# Reshaping a nanobody against a WD40 repeat protein

This site on a WD40 repeat domain-containing protein from Bacillota mixes oily side chains, mostly on strands, with polar and charged groups. A binder has to cover the oily surface while giving any polar group it buries a substitute for water.

Target sequence: MVEKNLIIDNIYISPYEKYAVLYANTFITIFDMEENKLFRVNMKYVSNTHITYDNQLLIGSTTGSNIFIYDLKEKNII

Starting nanobody (VHH) sequence: EVQLVESGGGLVQAGGSLGLSCSASGLISSIVAMGWYRQAPGKQREFVARIILDEYTNYADTVKGRFTISRDNAKNTVYLQMNSLKPEDTAVYYCSSYTWDQEIYWGQGTLVTVSS

A model of the two together, with the target as the first chain:
């Protein structure tokens, strides 16, 4: 069964509950629920995100309709 | 700065129930998530339950179906209802909070003892 990623207000949960994506105005913060750590994605004006099913990549869009890819392991934009 | 104070710990028989609470004070508007961890004698601290943005709850496999986390935002208090308690649930239970500034705050802990 495909994991249902619940988006309620300011939160999106990645497959297998590995990450929580927390939206804060124009940026996002990721809660790594396995490592119990928070880290911020260095991208402004994020409007929407999706994490790939293998939890390797975050694909996001900005309010200016640009697309970016963030490597969740290396914690950088590709 | 966030301060956390746990309460509700005590002695309970196996099969019984116990409710814990954790009051937050200080810069509470910055809190993103609150949770419970526990540390049994001779063991490492382990995750029990977490509530994120008062909406998403997450549990360790060992407590699913028995424990329930909830939050009262008006009182800035998180609760852990523990049912069907087992001797292996014996531990010091710690409240935690996570803030938007990526800070983690811990309480002093409250002891729960489950007798057989």
């Amino acid at each position: 069964m495909v994991e249902k990623n619940l988006i309620i207000d300011n939160i999106y949960i990645s497959p297998y509950e590995k990450y929580a994506v927390l939206y804060a105005n124009t940026f996002i913060t990721i809660f790594d629920m396995e490592e119990n750590k928070l880290f911020r994605v260095n991208m402004k004006y994020v409007s929407n995100t999706h994490i790939t099913y293998d939890n390797q990549l975050l694909i996001g869009s900005t309010t200016g309709s640009n697309i970016f890819i963030y490597d969740l392991k290396e914690k950088n934009i590709i | 700065e966030v301060q956390l104070v746990e309460s509700g710990g005590g002695l309970v028989q196996a099969g019984g129930s116990l409710g814990l609470s954790c009051s937050a004070s200080g810069l509470i508007s910055s809190i993103v998530a609150m949770g419970w961890y526990r540390q049994a004698p001779g063991k490492q601290r382990e995750f029990v339950a977490r509530i994120i943005l008062d909406e998403y709850t997450n549990y360790a496999d060992t407590v699913k179906g028995r424990f329930t986390i909830s939050r009262d935002n008006a009182k800035n208090t998180v609760y852990l209802q523990m049912n069907s308690l087992k001797p292996e649930d014996t531990a010091v239970y710690y409240c935690s909070s996570y803030t938007w500034d990526q800070e983690i705050y811990w309480g002093q802990g409250t002891l729960v003892t489950v007798s057989s």

All structures and outcomes here are computed predictions, and real binding may differ. Numbering is sequential along each chain, not by an antibody scheme. Replacements are always in the binder, whose binding loops are CDR1, CDR2 and CDR3.

1. Serine in place of Tyr98 with aspartate in place of Gln102, both in CDR3, scores above the starting design. Ser98 keeps a hydrogen bond to target Asn36 but gives up the ring's packing against target Phe31. Where Gln102 simply rests on target Leu38, Asp102 bonds to its backbone and lies against target Lys37, plausibly a favorable neighbor for an acid. Contacts also shift elsewhere, and this comparison alone cannot divide the credit. Both replacements enter the running best.

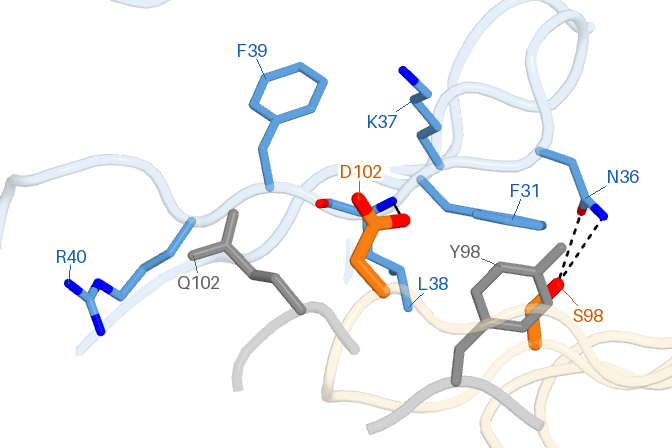
Serine for Tyr98 and aspartate for Gln102 near target Phe31, Asn36, Lys37 and Leu38, with old side chains gray, new ones orange and target residues blue. Only one of the repeated predictions is pictured each time, with dashes for its possible hydrogen bonds; only those that persist from model to model count as bonds in the text.

2. Arginine in place of Glu103 is predicted to boost binding and is carried forward. Neither side chain holds a steady target contact from this CDR3 position, so contacts do not explain the gain. The charge reversal may act at a distance or through loop shape.

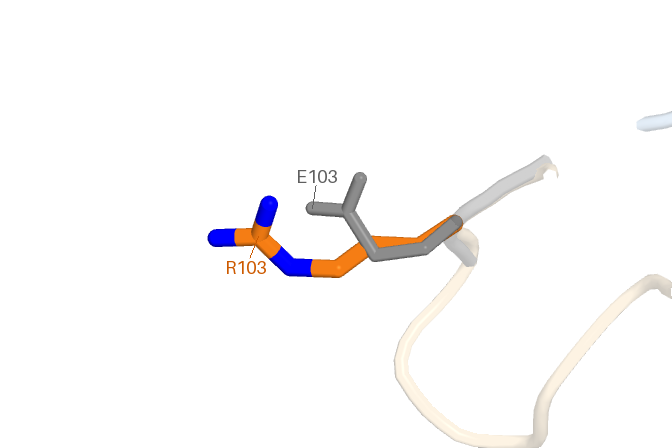
Arginine for Glu103, with no target residue close enough to draw.

3. Isoleucine in place of Ala33 in CDR1, with leucine in place of Ser98, scores level with the running best. Ile33 meets target Phe31 just as alanine does. Leu98 trades the hydrogen bond to target Asn36 for packing against target Phe31, Asn36 and Leu38. The added oily bulk brings no net benefit, and neither replacement is kept.

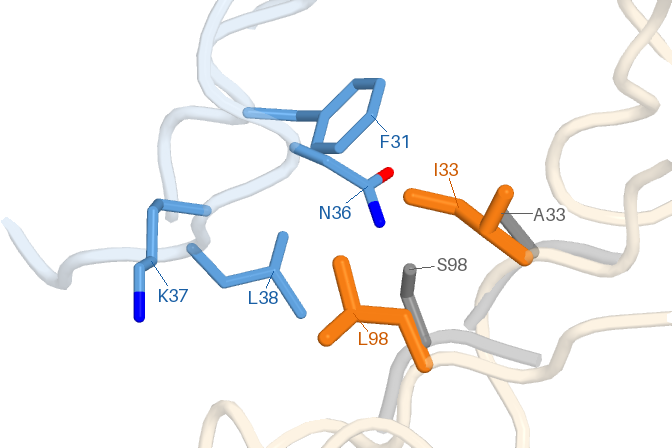
Isoleucine for Ala33 and leucine for Ser98 near target Phe31, Asn36 and Leu38.

4. Valine in place of Tyr56 with tyrosine in place of Asn58, both in CDR2, has a strongly negative predicted effect. Tyr56 lies against target Ile13 and hydrogen-bonds to target Glu17, while Asn58 only grazes the surface. The candidate cannot be reliably placed on the target, suggesting that a tyrosine further along is no substitute.

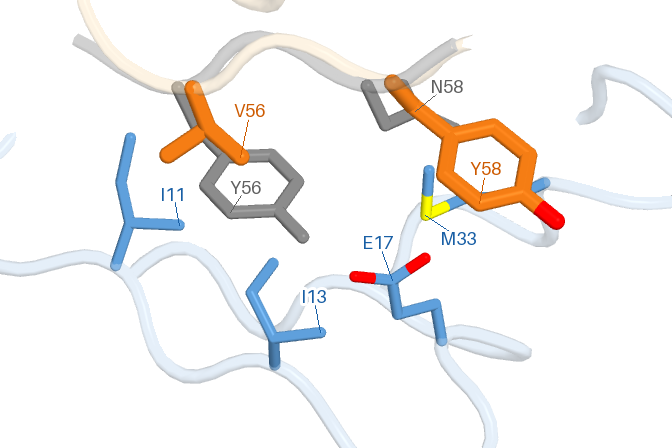
Valine for Tyr56 and tyrosine for Asn58 near target Ile13, Glu17 and Met33.

5. Histidine in place of Tyr56 with tyrosine in place of Asp102 scores far below the running best. His56 preserves the contacts with target Ile13 and Glu17, hydrogen bond included. Tyr102 lies against target Leu38 and Phe39 but loses the backbone bond and the contact with target Lys37. Those losses, the smaller ring at 56, or both could be responsible.

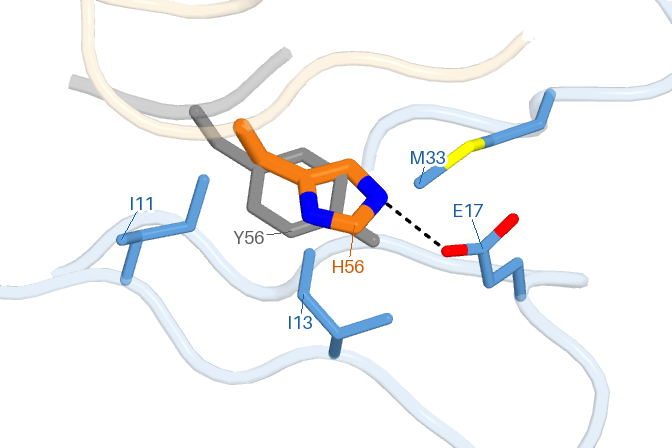
Histidine for Tyr56 near target Ile13 and Glu17.

6. Leucine in place of Ser98, on its own, leaves predicted binding about the same and is not adopted. It again covers target Phe31, Asn36 and Leu38, while target Asn36 loses its bond to serine and its contact with binder Ile104. Gains and losses appear to cancel.

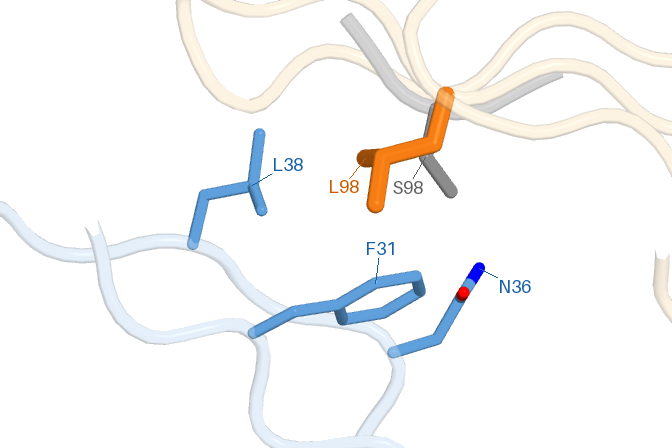
Leucine for Ser98 near target Phe31, Asn36 and Leu38.

7. Serine in place of Arg50 with asparagine in place of Tyr56 is predicted to diminish binding sharply. Arg50, in CDR2, stretches over target Phe31 and Met33 and bonds to the latter's backbone. No dependable binding arrangement emerges, perhaps because short polar side chains cannot cover this oily patch.

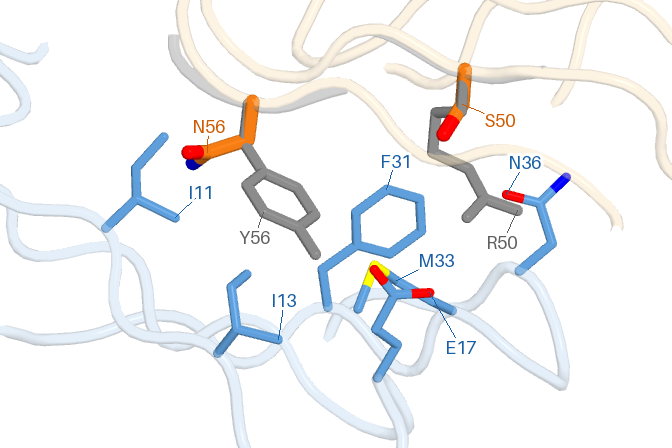
Serine for Arg50 and asparagine for Tyr56, overlaid on the earlier pose near target Ile13, Glu17, Phe31 and Met33.

8. Lysine in place of Ser98 has an essentially neutral predicted effect, so the running best stands. Lysine reaches target Phe31, Asn36 and Leu38 as leucine does, and bonds to the Asn36 backbone. Its long hydrocarbon stem may explain why a charged residue is tolerated here.

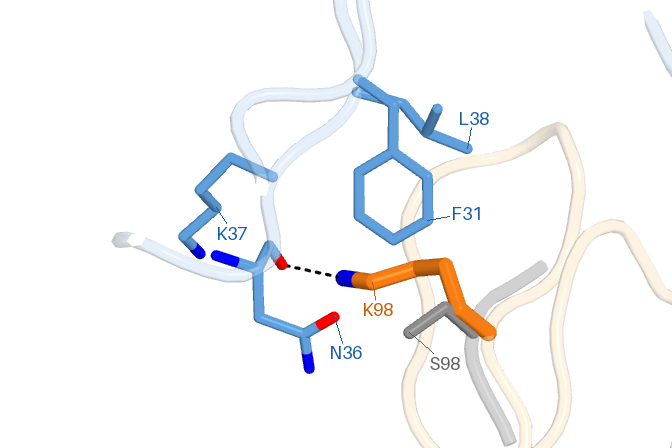
Lysine for Ser98 near target Phe31, Asn36 and Leu38.

9. Glycine in place of Ser30, in CDR1, scores below the running best. Neither residue makes lasting contact with the target, so the interface offers no explanation. Glycine might loosen the loop.

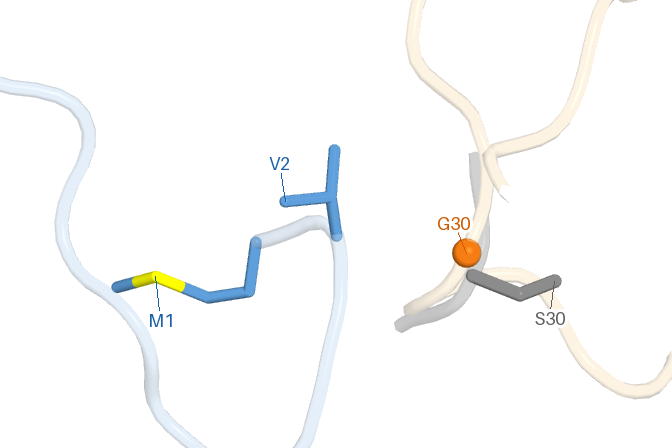
Glycine for Ser30 near target Met1 and Val2.

10. Glutamine in place of Asp102 is predicted to diminish binding. This restored starting residue still touches target Leu38 but loses the bond to its backbone and the contact with target Lys37. With position 102 isolated, the likely lesson is that a short carboxylate suits a backbone NH beside a positive charge.

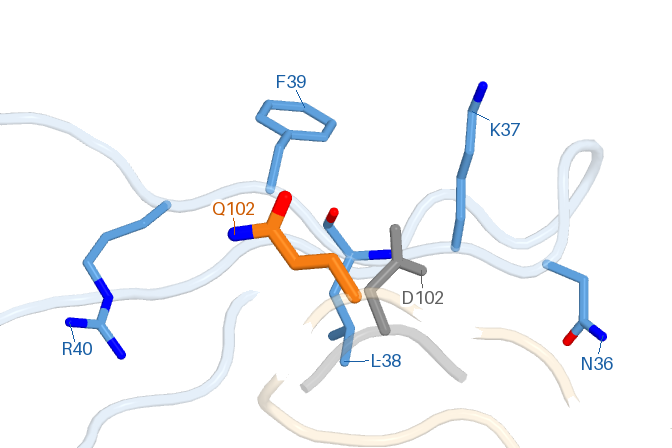
Glutamine for Asp102 near target Lys37 and Leu38.

11. With phenylalanine in place of Leu27 and glutamate in place of Tyr56, the predicted effect is strongly negative. The candidate's position on the target becomes uncertain. Glu56 would remove the ring from target Ile13 and bring a like charge toward target Glu17. Leu27, in CDR1, has no steady target contact, though replacing it could disturb its loop.

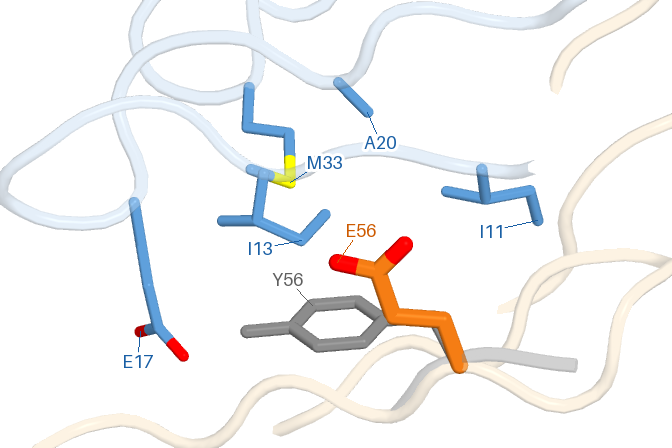
Glutamate for Tyr56, overlaid on the earlier pose near target Ile13 and Glu17.

12. Tyrosine in place of Ser29 in CDR1, with glutamine in place of Leu53 in CDR2, scores below the running best. Neither original residue engages the target consistently, whereas Tyr29 brushes target Lys4 and Asn5 and Gln53 rests on target Ile8. Binder Ile52, however, loses target Met33, which may outweigh these additions.

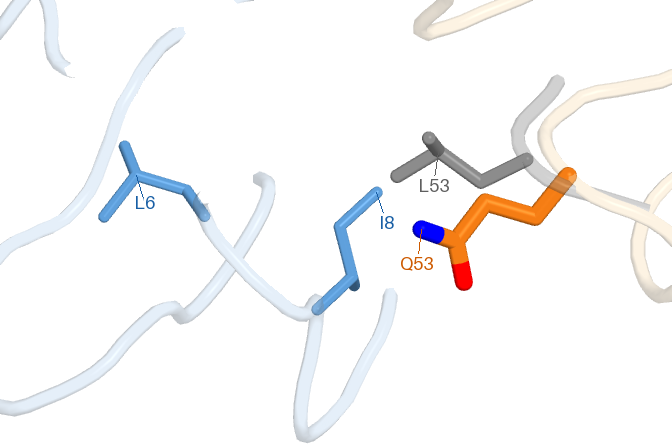
Glutamine for Leu53 near target Leu6 and Ile8.

13. Alanine in place of Ser98 with glycine in place of Thr99 has a negative predicted effect. Ala98 touches target Asn36 without serine's hydrogen bond, and position 99 only skims target Leu38 either way. Binder Tyr37 also loses its bond to Asn36, while binder Trp100 and Asp102 leave target Leu22 and Lys37 respectively, suggesting that CDR3 settles differently.

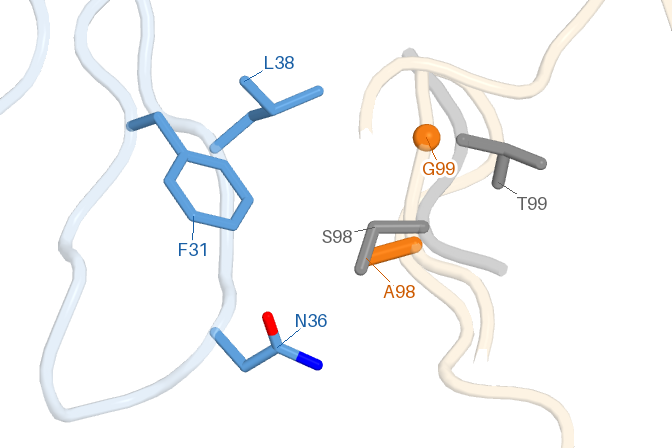
Alanine for Ser98 and glycine for Thr99 near target Phe31, Asn36 and Leu38.

14. Isoleucine in place of Ser29 with phenylalanine in place of Tyr56 is predicted to diminish binding greatly. Phe56 fits against target Ile13, Glu17 and Met33 but lacks the hydroxyl that bonds to Glu17. That loss is a plausible cause, though not an isolated one: Ile29 now grazes target Asn5, and binder Tyr37 loses its bond to target Asn36.

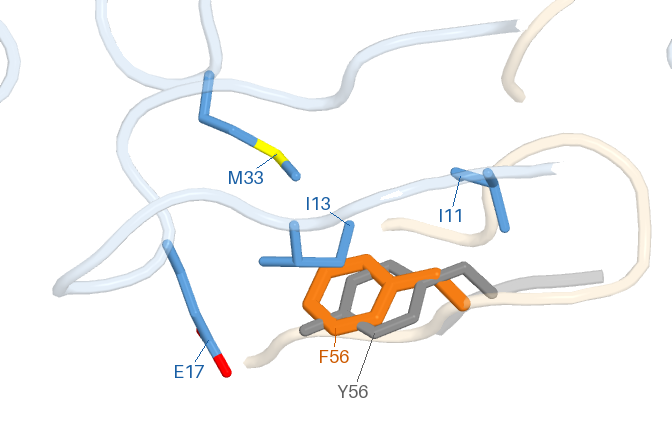
Phenylalanine for Tyr56 near target Ile13, Glu17 and Met33.

15. Aspartate in place of Leu27 with leucine in place of Ile52 scores far below the running best. Ile52, in CDR2, nestles against target Phe31 and Met33, and the candidate yields no trustworthy complex for comparison. Leucine's different branching may fit poorly, or a charge at 27 may unsettle CDR1.

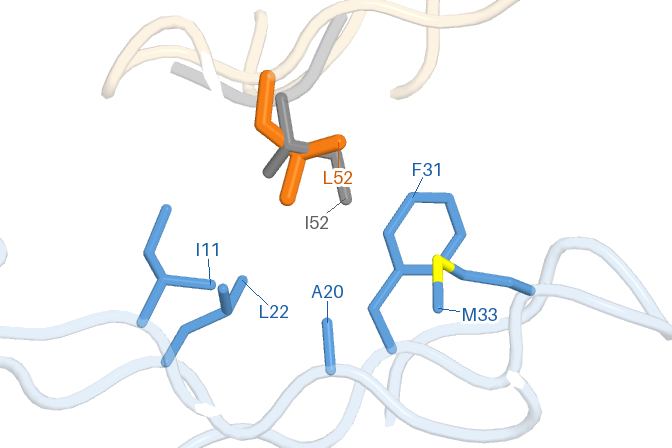
Leucine for Ile52, overlaid on the earlier pose near target Ile11, Phe31 and Met33.

16. Glycine in place of Leu53 with leucine in place of Ser98 is predicted to boost binding, and both are kept. Leu98 again exchanges a hydrogen bond for packing against target Phe31, Asn36 and Leu38. Because that replacement is neutral alone, Gly53 appears to make the difference, by itself or together with Leu98. Glycine only brushes target Ile8, so direct contact explains little. Shedding an unengaged side chain may let CDR2 settle better.

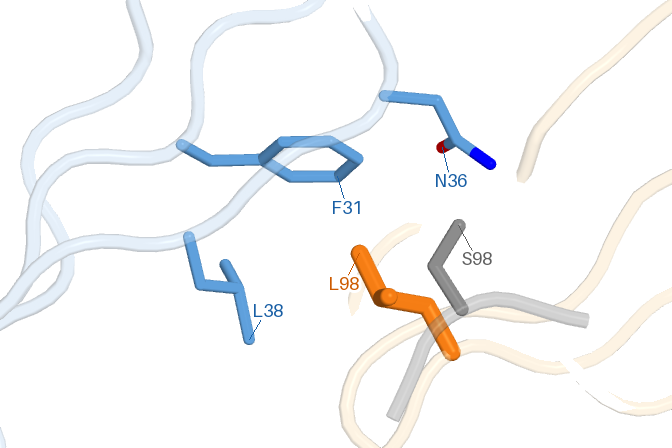
Leucine for Ser98 near target Phe31, Asn36 and Leu38.

This last candidate is the best overall, carrying Gly53, Leu98, Asp102 and Arg103. It scores far above the start, and its interface is predicted with moderate confidence.

Final sequence: EVQLVESGGGLVQAGGSLGLSCSASGLISSIVAMGWYRQAPGKQREFVARIIGDEYTNYADTVKGRFTISRDNAKNTVYLQMNSLKPEDTAVYYCSSLTWDDRIYWGQGTLVTVSS

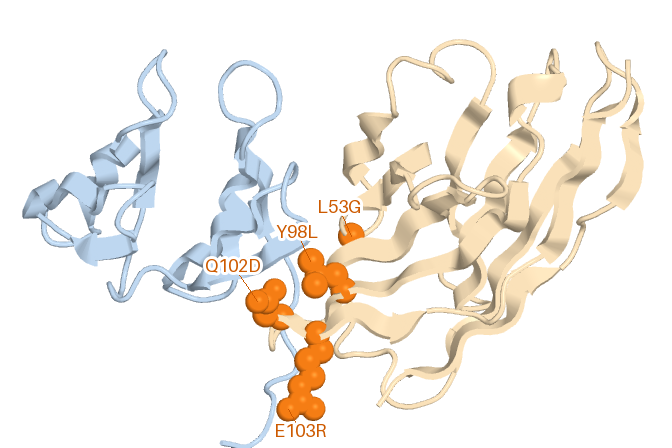
The final complex, with the target pale blue, the binder pale orange and side chains that differ from the start as orange spheres.

The predictions favor a binder that covers the target's oily strands and pairs with the polar groups among them. In CDR2, that means Tyr56, with its ring on target Ile13 and Met33 and its hydroxyl at target Glu17; a long Arg50 reaching the target Met33 backbone; and a branched Ile52 against target Ile11 and Phe31. In CDR3, the large aromatic Trp100, never replaced here, covers target Leu6, Ile8, Leu22 and Thr29, while a short acid at 102 meets target Lys37 and the Leu38 backbone. Binder Val32 and Ala33 add nonpolar packing, and framework Tyr37 bonds to target Asn36.

Binder position 98 accepts serine, leucine or lysine. Arginine at 103 and glycine at 53, the latter alongside Leu98, are favored despite little direct contact. The predictions argue against glutamine at 102, glycine at 30 and, most strongly, giving up Tyr56: every candidate lacking it scores far lower, although each also carries a second replacement.